Designing a minibinder for an IraD/Gp25-like protein

The target is an IraD/Gp25-like domain-containing protein from Methylococcaceae, or possibly one domain of it. The starting design, a three-helix minibinder of 64 residues, sits against the target's leucine-rich N-terminal helix and the loop after it.

Target sequence: MSLLNILSAYDEKDDTDDIGDIIDNLNNILNSKQGYSYFLQNFGIPDYNHISSREIIAQAVIHDVRENIENFEPRVKLLDIVELNDDALFRLSFRIDCVVRKNARSLSMYLDPLQERYHVSSI

Starting binder sequence: SMMKRYWKRRLLKTFIKTERLRGYSEKQIREDVRQANEILDKKTWRAVRALHYILLDILEELEQ

Computed backbone of the complex, before any changes:
Amino acid sequence: MSLLNILSAYDEKDDTDDIGDIIDNLNNILNSKQGYSYFLQNFGIPDYNHISSREIIAQAVIHDVRENIENFEPRVKLLDIVELNDDALFRLSFRIDCVVRKNARSLSMYLDPLQERYHVSSI
Amino acid sequence: SMMKRYWKRRLLKTFIKTERLRGYSEKQIREDVRQANEILDKKTWRAVRALHYILLDILEELEQ
Repeated sequence: MSLLNILSAYDEKDDTDDIGDIIDNLNNILNSKQGYSYFLQNFGIPDYNHISSREIIAQAVIHDVRENIENFEPRVKLLDIVELNDDALFRLSFRIDCVVRKNARSLSMYLDPLQERYHVSSI
Repeated sequence: SMMKRYWKRRLLKTFIKTERLRGYSEKQIREDVRQANEILDKKTWRAVRALHYILLDILEELEQ
């Protein structure tokens, strides 16, 4: 792609909205059930209803979230996903360490396993 | 502004190096730089800084 086209197309709102768009995309991906897309069978997160161990669920979440970020959010260079042992009852909490446009960033992710809902936000 | 001049200079160095690696002639590079200056003059310094890092990613891909 032409470098002049890149310069012309850049909008400062997109820079401000890039992290917001990225967070929105992550929330969309992570709240999609795997196997529901005809064209993107690996898109989204499987259910963990067959797993009773909190620790096994957390490791599966780390693995599946990593795969989804690496496959479907290329603007993020993932460095690590760390489970946080904070004390929110019945939540799994994580910190996502990444690089966006050469800037180190951390995101907060938590999962309510009863509602199967992921919430990603910037820290 | 001082910030815009600083970031524009850095961006244009990356721009020129990338075009050379893509095989553009010096004549075409001079014309592209003229057009790039016109485009960047309409941007904020923060936009120019962000564009600099976008072009750095492109350059690093080419150098691998």

All structures and binding effects described here are computed, not measured. Each round makes swaps in the baseline, the best binder so far, and is compared with it.

1. What does Ala36Gly/Tyr53Gln do? Binder Ala36, in helix 2, grazes target Leu4 and Leu7, while binder Tyr53, in helix 3, has no steady partner. Predicted affinity falls, and no reliable pose emerges. Glycine may loosen the helix, though either swap could be responsible.

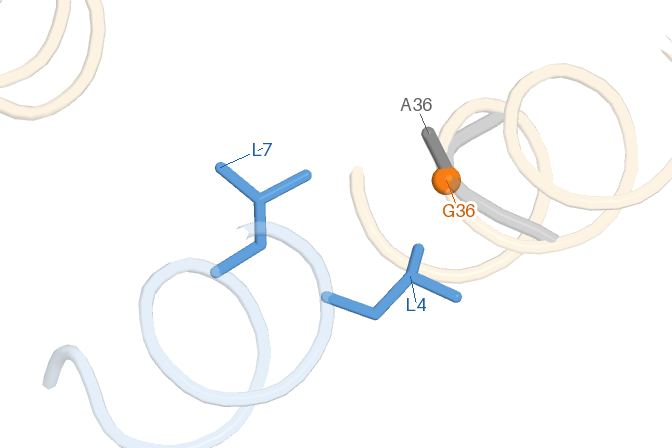
Ala36Gly, with the old side chain in gray, the new residue in orange and target Leu4 and Leu7 in blue. Here and below, any dashes link polar atoms that lie close in one sampled model; only those that persist from model to model count as bonds in the text.

2. How does Arg22Leu/Gln35Asn/Leu40Tyr fare? Binder Arg22, in helix 1, hydrogen-bonds to the backbone of target Met1, and in helix 2, Gln35 and Leu40 rest on target Leu4 and Leu7 respectively. Computed binding goes down, and the binder's placement becomes uncertain. Leucine's side chain cannot make arginine's hydrogen bond, which is one possible cost.

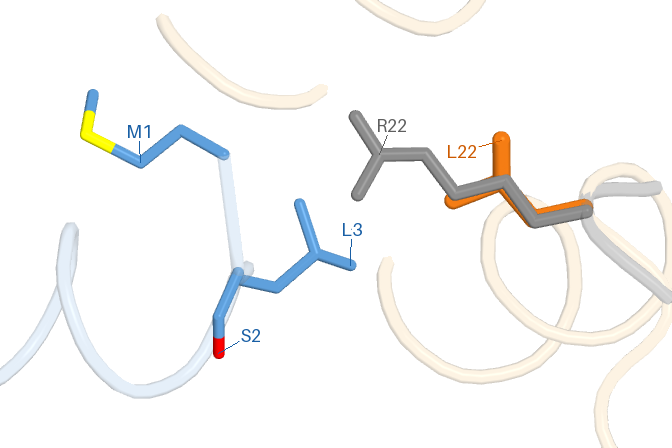
Arg22Leu beside target Met1, Ser2 and Leu3.

3. What comes of Ile29Val/Arg30Glu/Ala50Val? The helix 2 residues make no lasting contact, and Ala50, in helix 3, lies against target Tyr10. The set is predicted to be harmless but no improvement, so the baseline stays. In a shifted pose, binder Val50 still meets that tyrosine, Ile54 leaves it and Ala47 reaches target Glu12, perhaps an even trade.

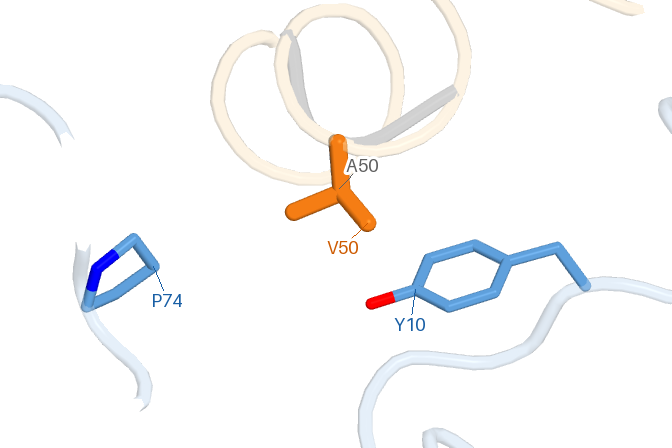
Ala50Val with target Tyr10 and Pro74.

4. Does Thr14Val/Lys17Tyr change anything? Neither original residue, both in helix 1, steadily touches the target. Predicted affinity holds about level, and the swaps are not kept. The pose shifts and binder Arg22 picks up target Leu3, but the new side chains find no steady partner, which probably explains the lack of effect.

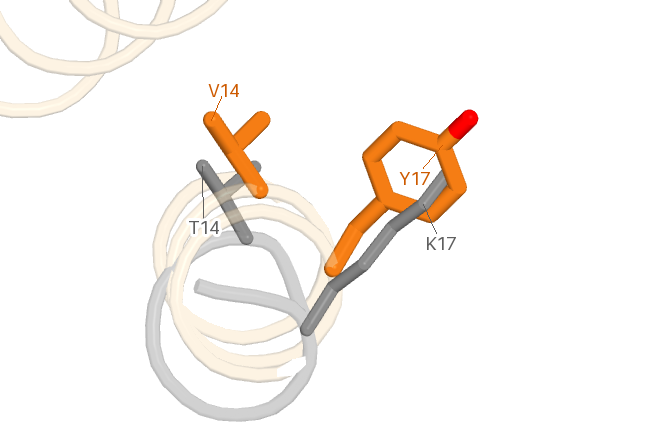
Thr14Val/Lys17Tyr, with no target residue near enough to draw.

5. What about Ala50Leu/Leu55Glu in helix 3? Binder Ala50 contacts target Tyr10, and binder Leu55 contacts target Leu7. Computed binding goes down sharply, leaving no dependable pose. Burying a charge against leucine is a likely penalty, although the larger residue at 50 may also crowd the site.

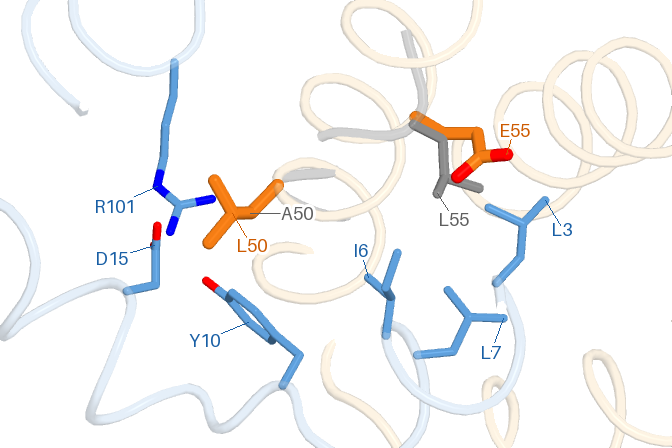
Ala50Leu/Leu55Glu with target residues including Leu3, Ile6, Leu7 and Tyr10.

6. How does the design respond to Phe15Trp/Asp32Ser? Binder Phe15, in helix 1, nestles among target Leu3, Leu4 and Leu7, and Asp32, in helix 2, touches target Leu4. The pair is predicted to diminish binding, and the complex cannot be modelled with confidence. Tryptophan may be too bulky for the space among the leucines.

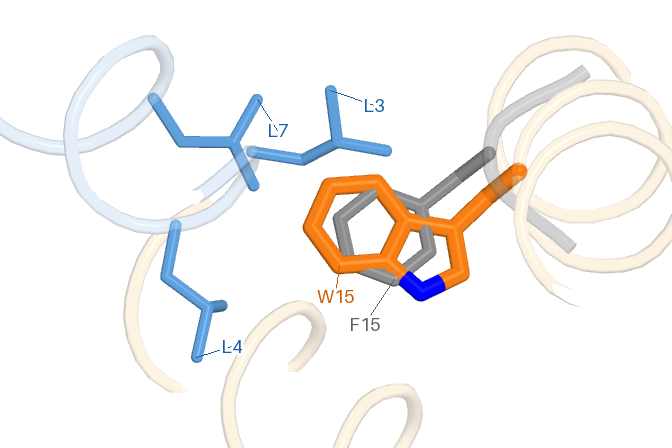
Phe15Trp with target Leu3, Leu4 and Leu7.

7. What follows from Lys17Tyr/His52Phe? Neither Lys17, in helix 1, nor His52, in helix 3, has a steady target partner. Predicted affinity rises, and this becomes the baseline. The pose shifts: binder Tyr17 lies on target Ser37 and Phe39 and hydrogen-bonds to the serine's backbone, while binder Phe52 meets target Leu40 and Phe43. Binder Tyr6 also bonds to the backbone of target Asn71. Covering another hydrophobic patch probably helps. Tyr17 finds no partner in round 4, so it may depend on Phe52.

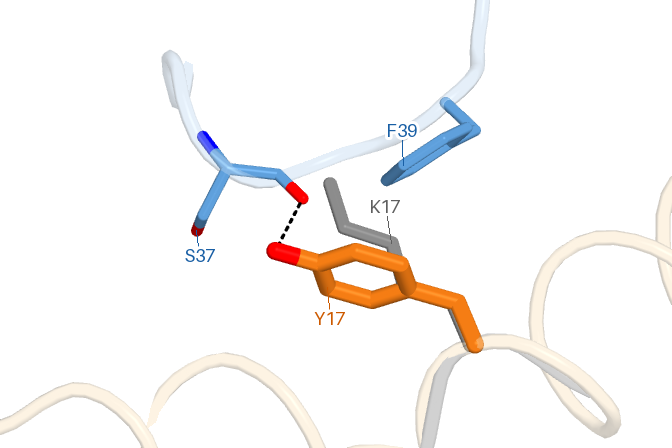
Lys17Tyr beside target Ser37 and Phe39.

8. What is the effect of Gln35Ile/Trp45Ile? Binder Gln35 rests on target Leu4, and Trp45, early in helix 3, brushes target Asp21 and Arg75. The swaps are predicted to be harmful. Binder Ile35 keeps the leucine contact, Ile45 has no steady partner, and Arg46 loses its salt bridge to target Asp18. That loss may outweigh the eased repulsion between binder Arg46 and target Arg75.

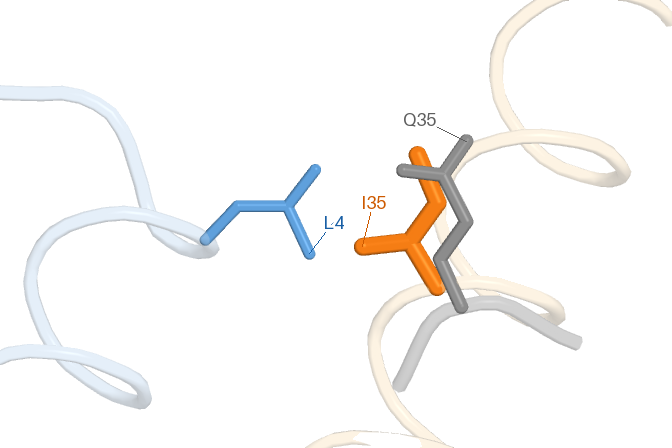
Gln35Ile beside target Leu4.

9. How does Thr18Ile/Phe52Tyr compare? Binder Thr18, in helix 1, touches target Leu3, and binder Phe52 sits on target Leu40 and Phe43. Computed binding goes down. Binder Ile18 keeps its partner, but the pose shifts, Tyr52 makes no steady contact, and Tyr6 loses its bond to target Asn71. The added hydroxyl at 52 plausibly suits the oily patch poorly, though that swap is not tested alone.

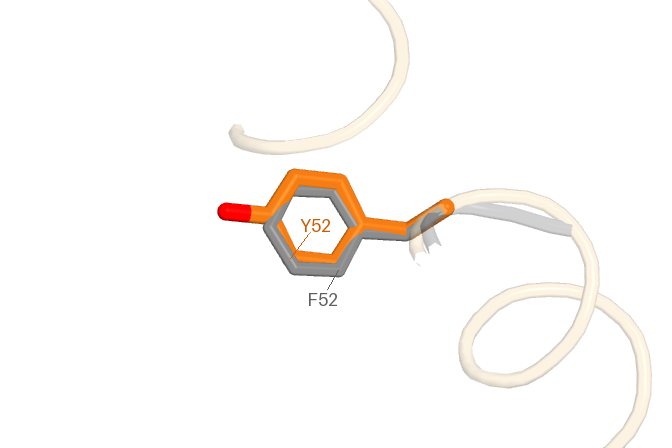
Phe52Tyr, with no target residue near enough to draw.

10. What happens with Phe15Tyr/Leu51Val/Glu63Pro? Binder Phe15 sits among the target's N-terminal leucines. In helix 3, Leu51 touches target Ile6, Leu7 and Tyr10, and Glu63 hydrogen-bonds to target Ser37. Predicted affinity falls steeply, with no trustworthy pose. A buried hydroxyl, a shortened hydrophobic side chain and a helix-breaking proline could each contribute.

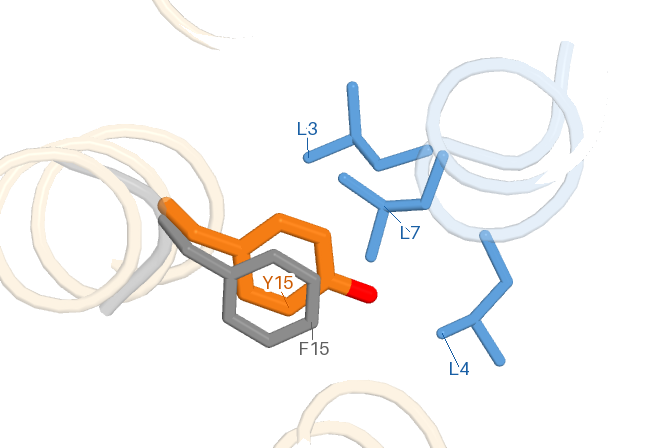
Phe15Tyr with target Leu3, Leu4 and Leu7.

11. Where does Arg49Leu/Leu55Phe lead? In helix 3, binder Arg49 forms a salt bridge with target Asp21 and lies by target Asn25 and Arg75, while binder Leu55 skims target Leu3 and Leu7. The pair is predicted to diminish binding greatly, and no clear pose remains. Removing the salt bridge and adding a bulky ring are both plausible causes.

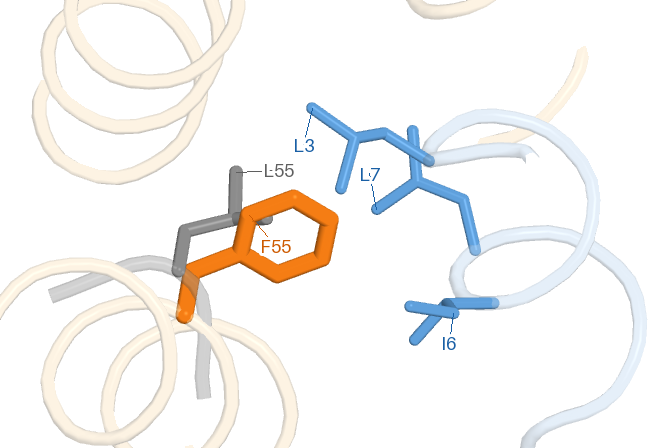
Leu55Phe with target Leu3, Ile6 and Leu7.

12. What does Thr14Val/Ala47Gln/Leu56Tyr do? Binder Thr14 grazes target Leu40. In helix 3, Ala47 touches target Tyr10, and Leu56 touches target Tyr38 and Phe43. Computed binding goes up, and all three swaps join the baseline. Binder Val14 settles on target Phe39 and Leu40, and binder Gln47 keeps target Tyr10 while bonding to the backbone of target Glu12. Binder Tyr56 lies against target Ser32, Leu40 and Phe43 and bonds to the backbone of target Lys33 and Gly35. The gain likely comes from fuller packing combined with hydrogen bonds to exposed loop backbone.

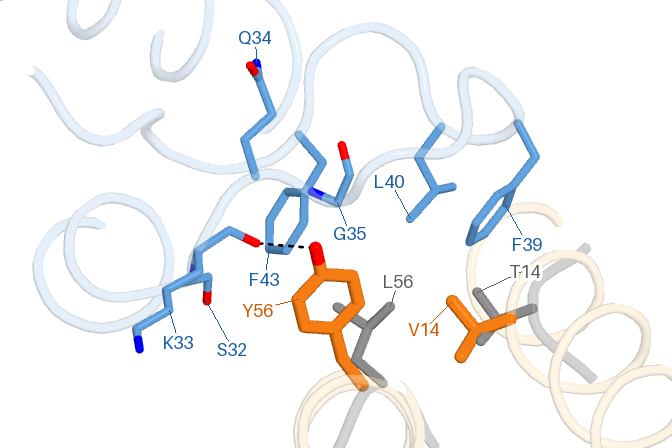
Thr14Val/Leu56Tyr with target Ser32 through Gly35, Phe39, Leu40 and Phe43.

13. How does Arg22Lys/Ile39Val/Ile58Phe fare? Binder Arg22 now only skims the target's N-terminus. Ile39, in helix 2, rests on target Leu7 and Ser8, and Ile58, in helix 3, brushes target Leu3 and Ile6. Predicted affinity falls. Binder Phe58 engages target Leu3, but binder Val39 loses target Ser8 and binder Lys13 loses target Leu40. The new ring apparently fails to compensate.

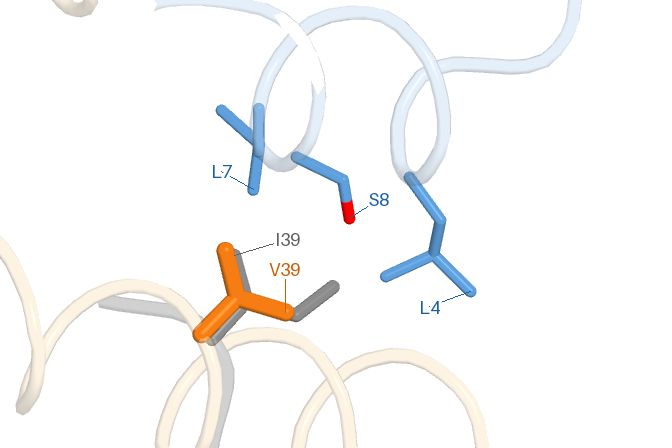
Ile39Val with target Leu4, Leu7 and Ser8.

14. What about Leu11Phe/Ile54Val? Binder Leu11, in helix 1, meets target Leu7, and Ile54, in helix 3, meets target Tyr10. This is predicted to be very harmful, and the binder cannot be placed reliably. Both positions remain hydrophobic, so shape may be the problem, with too much bulk at one or too little at the other.

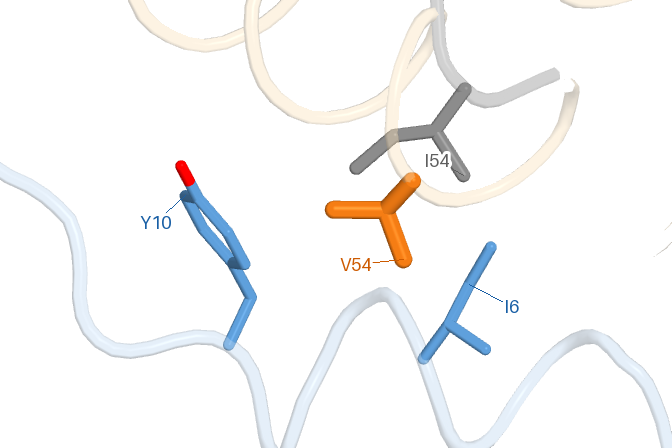
Ile54Val beside target Ile6 and Tyr10.

15. What comes of Met3Trp/Tyr17Asp in helix 1? Binder Met3 touches target Pro74, and binder Tyr17 covers target Ser37 and Phe39. Computed binding goes down a long way. Binder Trp3 reaches target Pro74 and Arg75, but binder Asp17 retains only target Phe39, and hydrogen bonds elsewhere to target Ser8 and Lys33 disappear. A carboxylate is probably a poor substitute for a ring beside phenylalanine.

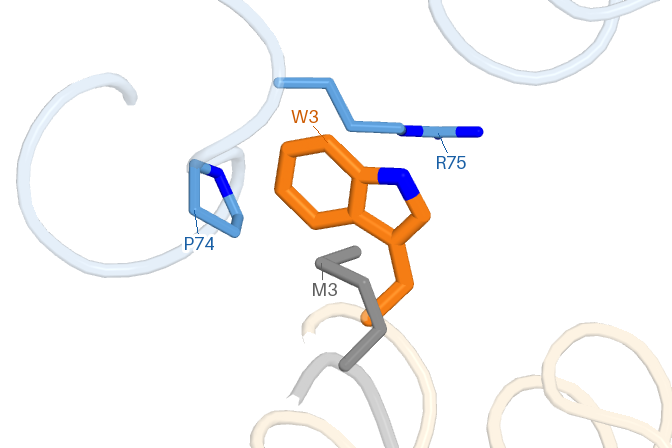
Met3Trp beside target Pro74 and Arg75.

16. What happens with Tyr6Asn/Thr18Val in helix 1? Binder Tyr6 bonds to the backbone of target Asn71 and leans on target Pro74, while binder Thr18 touches target Leu3. The pair is predicted to boost binding greatly and is kept. Binder Val18 stays on that leucine, Asn6 has no steady partner, and some contacts elsewhere vanish, so the contacts do not explain the gain. Valine may offer a nonpolar surface at threonine's size, without the extra bulk of round 9's isoleucine.

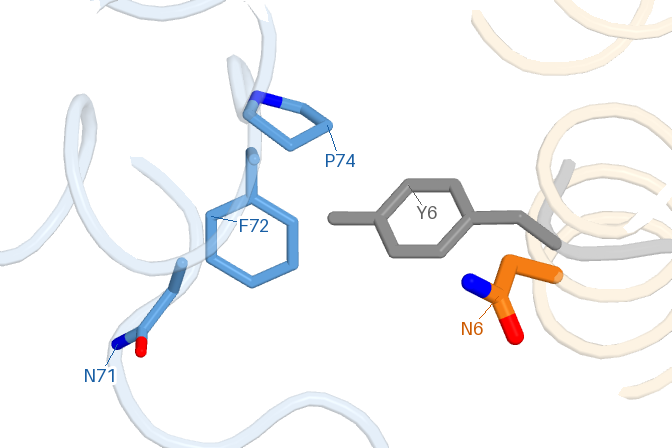
Tyr6Asn with target Asn71, Phe72 and Pro74.

The best design overall comes from round 16 and carries Tyr6Asn/Thr14Val/Lys17Tyr/Thr18Val/Ala47Gln/His52Phe/Leu56Tyr. Its predicted affinity is far above that of the start, and its interface is modelled with confidence.

Final binder sequence: SMMKRNWKRRLLKVFIYVERLRGYSEKQIREDVRQANEILDKKTWRQVRALFYILYDILEELEQ

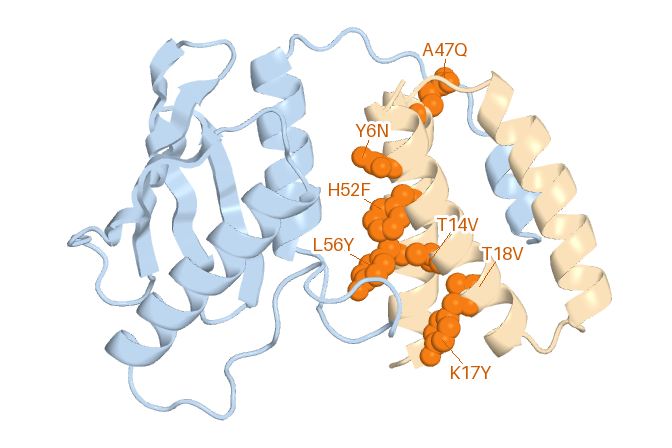
The whole final complex, with the target in pale blue, the binder in pale orange and side chains that differ from the start as orange spheres.

What does this target want from a binder? The predictions favor closely fitted hydrophobic side chains around the target's N-terminal leucines and Tyr10, supplied by binder Leu11, Phe15, Val18, Ile39, Leu40, Leu51 and Ile54. They also favor covering target Phe39, Leu40 and Phe43, using valine at binder position 14, tyrosines at 17 and 56, and phenylalanine at 52. Around these patches, binder Arg22, Lys43, Gln47 and Tyr56 hydrogen-bond to the target's backbone, and binder Arg46 and Arg49 pair with its aspartates.

Because the swaps come in groups, the cautions about single positions are inferences. The predictions favor avoiding larger rings at binder positions 11 and 15, a hydroxyl at 52, acids at 17 and 55, shorter side chains at 39, 51 and 54, loss of the arginine salt bridges, and glycine or proline within the helices.